The target is a bacterial CopC domain-containing protein.

Target sequence: MDLRPRTLIATLVIALAAAGTMSAHMAYSKSIPAKDAKLNASPDHLQVWFTQDPEPAVSQISLEGPDGEVSLGKTAVGDEQSLVAEVPATLAPGSYTVKWRSAGDDGHVLRGDFAFSIATAE

Starting nanobody, numbered sequentially along the chain: EVQLVESGGGLVQPGRSLTLSCAASGSGFERDAFGWYRQAPGKQRELVAAIFGPDISKADSVKGRFTISRDNAKNSIYLQMNSLRPEDTALYYCARFPPDLDIEFYWGQGTQVTVSS

Predicted complex (target, then binder):
């Protein structure tokens, strides 16, 4: 009985590929503001946490408000596997949509969004 | 129309160097993020290196050996690959990520790098 070396190599490659697919893809975890939050005050930053460290060169946050796109500070990698962007302006009451793009260790770029609102002051 | 054209692939011996180029057409080059990805037979496509303004990302497997750079005057992105190994054999793709997050990513058709004796 002989063993083919290619069979052993193929088995190892399949096992390594399976181990690679067992690695979790990056996913959204939580955010500030929280998804669908109703705020009483303008936030001073946006932060989105993920299940893996964001790759800085492919990651970005943007914000759409009632009057169109809101200018943010440069997106940076924050603490605990997050992206952070400063909100330099005071946001008016209304509905807002945060959009994000990011990638984890495998470089697969994902996109997502979530909303929050700012209540009118009484 | 935005296009990405990779070049510079080929057959090289282990330990040698190779430079890949990606020529980008269309406007917005300076505002976009760019990356080099590779796909070896039987594997998923993986990030090799990416550049966005001053920010650089690299895969652990290529740190110290590969360098991504950009030339705004030529609308081009480069991957300098030093100390090439057989496991670097793959089809290498250029990718372009516009700042408008509603726009699709752009991919080149790829350039083959084969590292073999």
């Amino acid at each position: 009985m002989d063993l083919r070396p290619r069979t052993l190599i193929a088995t190892l490659v399949i096992a390594l590929a399976a181990a690679g697919t067992m690695s979790a893809h990056m996913a959204y975890s939580k955010s500030i503001p929280a998804k669908d939050a109703k705020l009483n005050a303008s936030p001073d930053h946006l932060q989105v946490w993920f299940t893996q460290d964001p790759e800085p060169a492919v990651s970005q946050i943007s914000l759409e408000g009632p009057d169109g796109e809101v200018s943010l500070g440069k997106t940076a990698v924050g603490d605990e596997q997050s992206l952070v962007a400063e909100v330099p302006a005071t946001l008016a009451p209304g509905s807002y949509t945060v959009k994000w793009r990011s990638a984890g260790d495998d470089g697969h770029v994902l996109r997502g969004d979530f909303a929050f609102s700012i209540a009118t002051a009484e | 129309e935005v296009q990405l054209v990779e070049s510079g692939g080929g057959l090289v011996q282990p330990g040698r160097s190779l430079t890949l180029s990606c020529a980008a057409s269309g406007s917005g080059f300076e505002r976009d993020a760019f990356g080099w990805y590779r796909q070896a037979p039987g594997k998923q496509r993986e990030l090799v290196a990416a550049i966005f303004g001053p920010d650089i990302s690299k895969a652990d497997s290529v740190k110290g050996r590969f360098t991504i750079s950009r030339d705004n005057a030529k609308n081009s992105i480069y991957l300098q690959m030093n100390s090439l190994r057989p496991e670097d054999t793959a089809l290498y793709y250029c990718a372009r990520f516009p700042p408008d997050l509603d726009i699709e990513f752009y991919w080149g058709q790829g350039t083959q790098v084969t590292v073999s004796s």

All structures and binding effects here were computed rather than measured, and it would take experiments to confirm them.

The first round made the mutation F105Y in the nanobody's CDR3, which was predicted to leave binding about the same. Phenylalanine had rested against the target's R101, V109 and R111, whereas tyrosine kept only V109. The narrower contact carried no evident cost, and the starting design remained the parent, the best design so far.

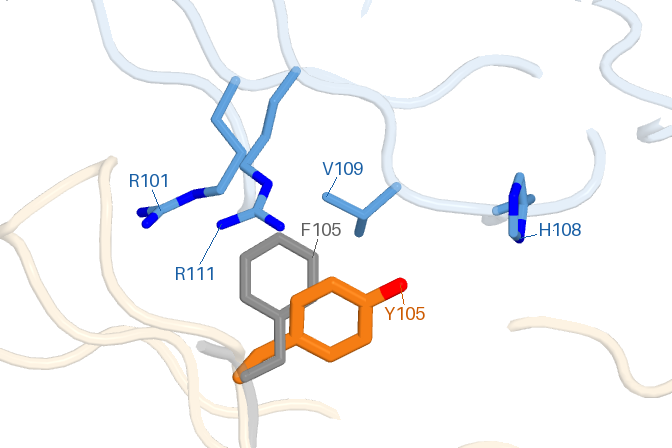
F105Y beside target R101, H108, V109 and R111, with the old side chain in gray, the new one in orange and target residues in blue. Here and below, any dashes link polar atoms that lie close in one sampled model; a bond that most other predictions lack is treated as absent in the text.

Round two paired P98Y with L101N in CDR3 and was predicted to weaken binding severely. In the parent, the backbone of P98 hydrogen-bonded to target R101. L101 nestled against target Q60, S62, K99, W100 and R101, with a backbone hydrogen bond to R111. The variant could not be placed reliably. Losing the leucine's hydrophobic packing or the proline's rigidity might explain the result, but the effects could not be separated.

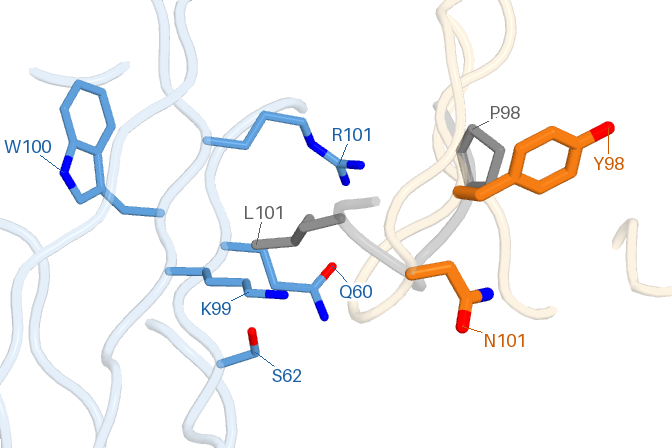
P98Y and L101N laid onto the parent's pose, with target Q60, S62, K99, W100 and R101.

Next came I51V in CDR2 with P98D, a combination predicted to be highly damaging. I51 had only grazed target A57, while P98 supplied its backbone bond to target R101. Again the model gave no trustworthy pose. Both damaging pairs removed P98, suggesting that its ring helped shape the loop, although it was never changed alone.

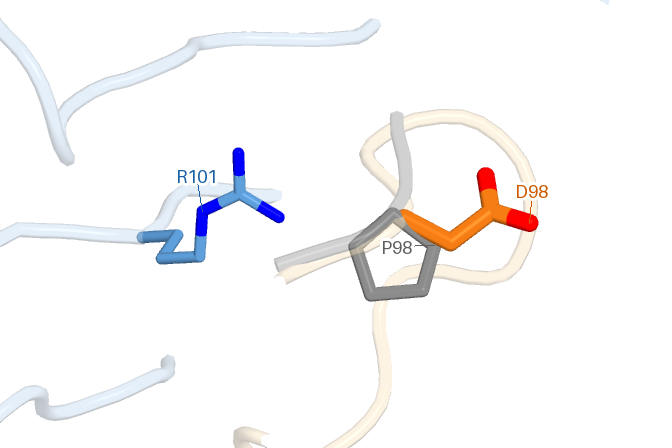
P98D laid onto the parent's pose, next to target R101.

In round four, I56V in CDR2 and I103Q in CDR3 were predicted to be tolerated, with no gain. Either residue at 56 just brushed target P56 and A57. Position 103 bonded to target R111 through its backbone, which glutamine could offer as well as isoleucine. Neither mutation was kept.

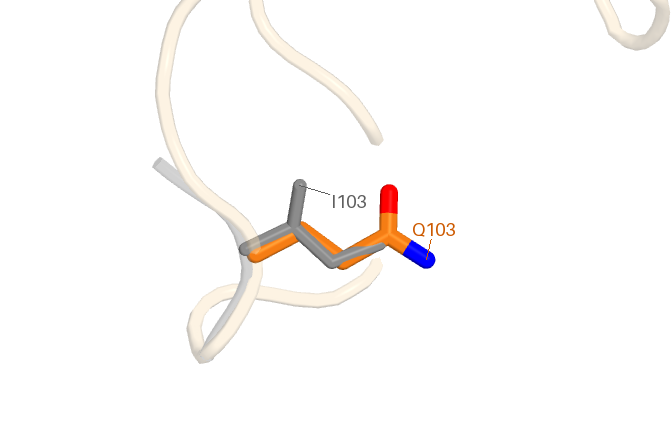
I103Q, with no target residue near enough to be drawn.

The CDR3 charge reversal E104R was predicted to diminish binding sharply. Glutamate had made only glancing contact with target R111, and the variant had no dependable pose to inspect. Repulsion between the new arginine and that positively charged target residue was a plausible cause.

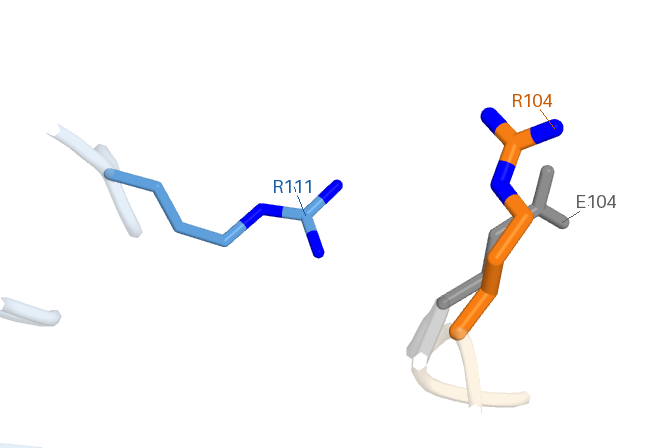
E104R laid onto the parent's pose, near target R111.

Round six introduced D55T in CDR2, which was predicted to strengthen binding and gave a new parent. Both side chains lay against target P56 and A57, so the contacts did not explain the gain. Threonine, uncharged and bearing a methyl group, may have suited those nonpolar neighbors better than a carboxylate that prefers water.

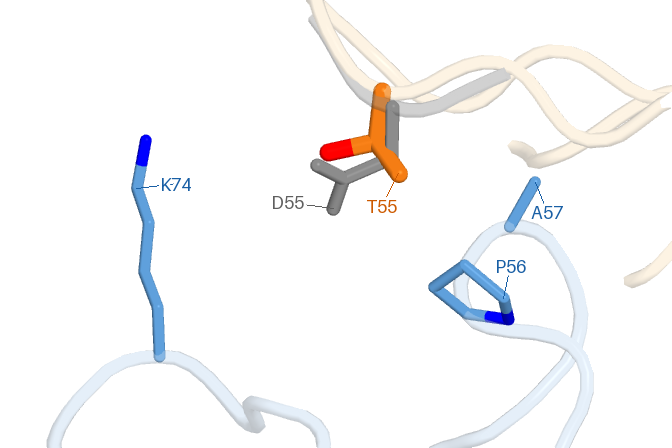
D55T with target P56, A57 and K74.

F105D followed and was predicted to boost binding. The aromatic packing against target R101, V109 and R111 gave way to a salt bridge with R111, while the nanobody's F97 picked up contact with target R101. A negative charge apparently served this arginine-rich patch better than a ring did, and the mutation was carried forward.

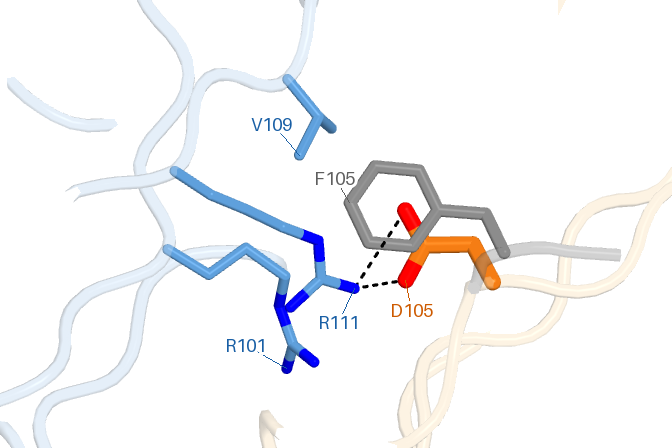
F105D with target R101, V109 and R111.

In round eight, the CDR3 mutation F97L was predicted to weaken binding. Phenylalanine had spanned target V58, R101 and V109. Leucine packed only against V58, though its backbone bonded to R101. The nanobody's P99 also lost its backbone hydrogen bond to target Q60, and its D100 came near the like-charged target E69. The smaller side chain seemed to cover less surface and unsettle the loop.

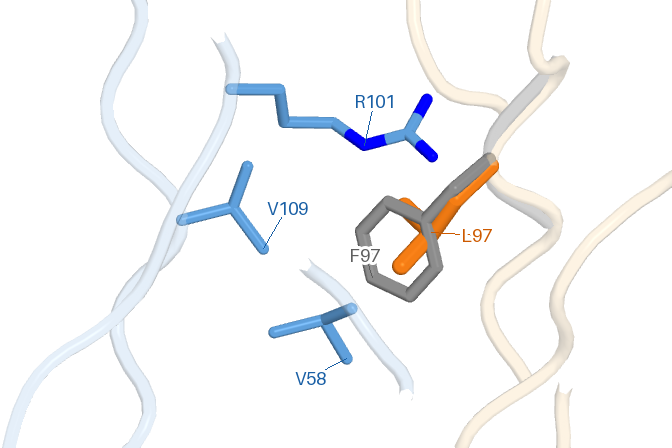
F97L with target V58, R101 and V109, the parent laid onto the variant's pose.

Methionine at the same position, F97M, was predicted to be damaging too. It reached target V58 and R101 but not V109. In the nanobody's framework, Y37 traded its hydrogen bond and packing at target G107 for contact with V109. L47 gained contact with target V58 and moved its backbone bond from target D106 to G107. A flexible chain was apparently a poor substitute for the flat ring, so F97 stayed.

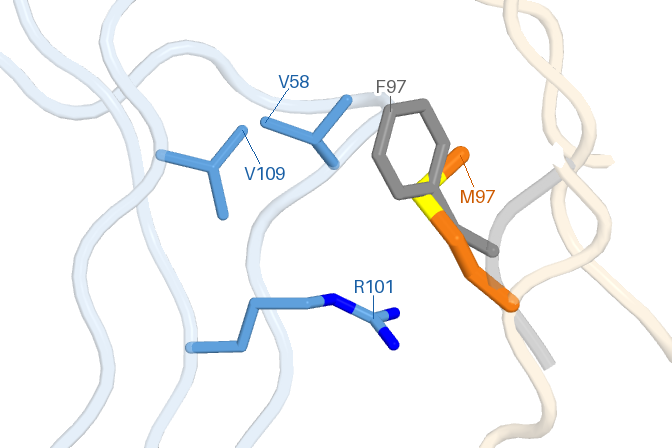
F97M with target V58, R101 and V109.

Round ten combined F52N in CDR2 with P99A in CDR3, and the pair was predicted to be advantageous. Asparagine preserved the packing that phenylalanine had made against target A57 and added a hydrogen bond to its backbone. Alanine, like proline, bonded through its own backbone to target Q60. The added bond offered one explanation, but neither mutation was tested alone. Both passed into the parent.

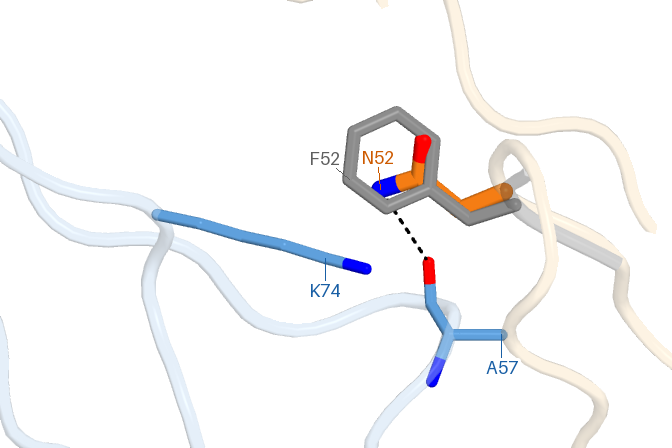
F52N with target A57 and K74.

With I51Q, binding was predicted to stay essentially level. Glutamine skimmed target A57 just as isoleucine had, and the nanobody's S57 lost its packing against target E55 without an evident penalty. Position 51 seemed too peripheral for a polar group to help, and the parent stood.

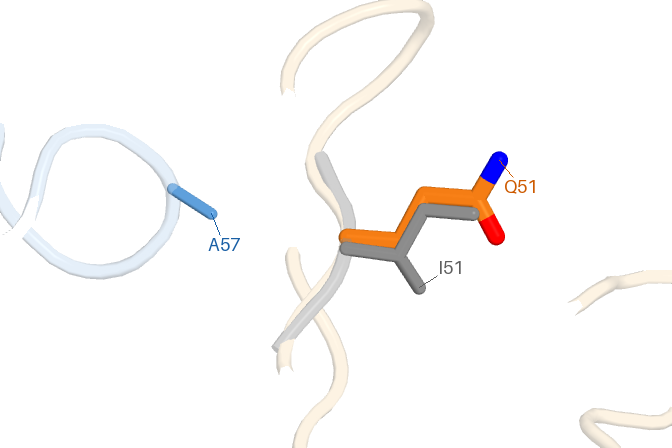
I51Q beside target A57.

Round twelve tried A99L, which was predicted to be tolerated but brought no advantage. Alanine's backbone hydrogen bond to target Q60 was replaced by leucine packing against the same residue. The two interactions may have roughly offset each other, and alanine was retained.

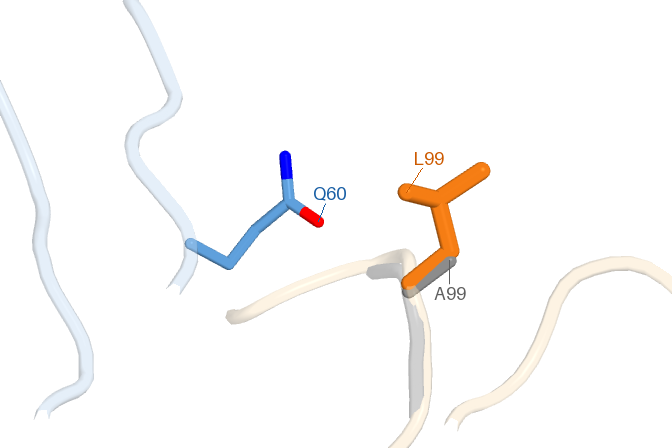
A99L beside target Q60.

E104N was predicted to make little difference to binding and was not adopted. Asparagine, like glutamate, hardly met target R111. The negative charge at 104 therefore looked dispensable, suggesting that the earlier trouble with E104R came from adding a long, positive side chain.

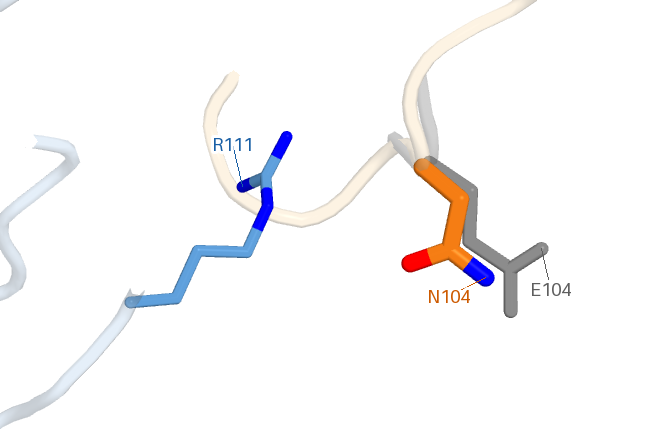
E104N beside target R111.

In round fourteen, the nanobody mutation D105T was predicted to weaken binding greatly. The salt bridge to target R111 disappeared, leaving threonine in faint contact with R101, V109 and R111. Framework Y37 lost its hydrogen bond to target G107. L47 let go of target D106 and G107, instead packing against the target's own D105 and bonding to its backbone. The salt bridge may thus have helped hold the wider interface in register.

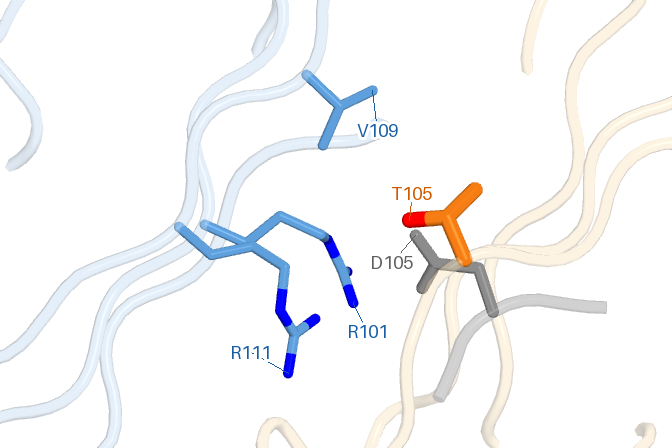
D105T with target R101, V109 and R111.

I51V then returned on its own and was predicted to be neutral, leaving the parent unchanged. Valine made the same marginal contact with target A57 as isoleucine. This pointed to P98D as the likelier source of damage in round three, although the parent had changed since then.

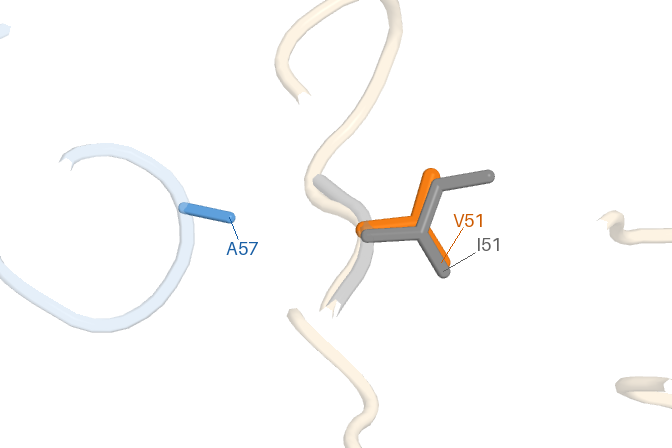
I51V beside target A57.

Round sixteen tested F97S, which was predicted to diminish binding. Serine kept contact with target R101 but lost V58 and V109. Elsewhere, the nanobody's S57 stopped packing against target E55, and its D102 no longer sat near the like-charged target E64, a relief that evidently did not compensate. All three replacements for F97 lost that position's contact with target V109, suggesting that the ring's breadth mattered.

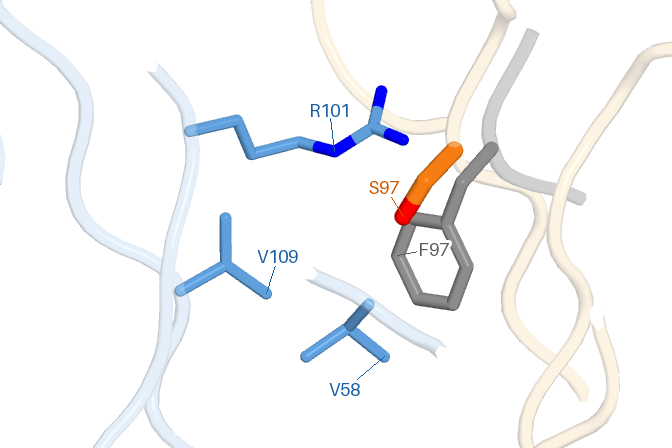
F97S with target V58, R101 and V109.

The best design overall carried F52N, D55T, P99A and F105D. It was predicted to bind far better than the starting nanobody, and its interface was modelled with confidence.

Final sequence: EVQLVESGGGLVQPGRSLTLSCAASGSGFERDAFGWYRQAPGKQRELVAAINGPTISKADSVKGRFTISRDNAKNSIYLQMNSLRPEDTALYYCARFPADLDIEDYWGQGTQVTVSS

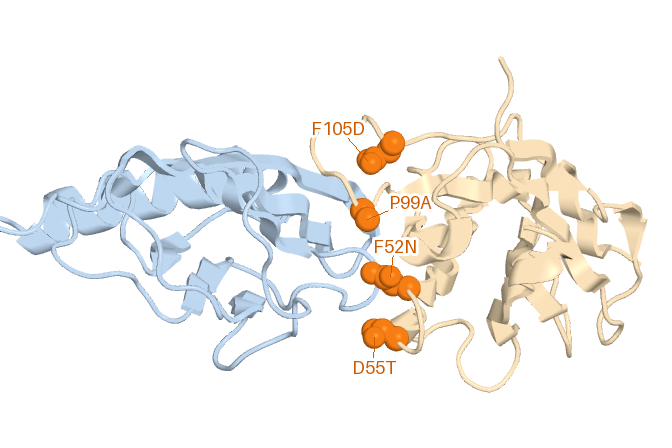
The whole final complex, with the target in pale blue, the nanobody in pale orange and side chains that differ from the start as orange spheres.

Against this target, the predictions favored a CDR3 that combined hydrophobic packing with well-placed negative charge. That meant phenylalanine at 97 across target V58, R101 and V109, and aspartate at 105 paired with target R111. The best design also kept L101 against the target's strands, D102 in a salt bridge with target K99, and P98 bonded through its backbone to target R101, though none of these three was tested alone.

In CDR2, the predictions favored compact, uncharged side chains against the target loop around A57: threonine at 55 and, introduced together with alanine at 99, asparagine at 52. The nanobody's S57 hydrogen-bonded to target E55 and A57, while framework Y37 and L47 held the region around target D106 and G107.

Nanobody positions 51, 56, 99 and 103, which touched lightly or bonded through the backbone, had room for variation. The changes the predictions argued against were leucine, methionine or serine in place of the ring at 97, arginine at 104, threonine in place of the aspartate at 105, and the paired mutations that removed P98, with or without L101.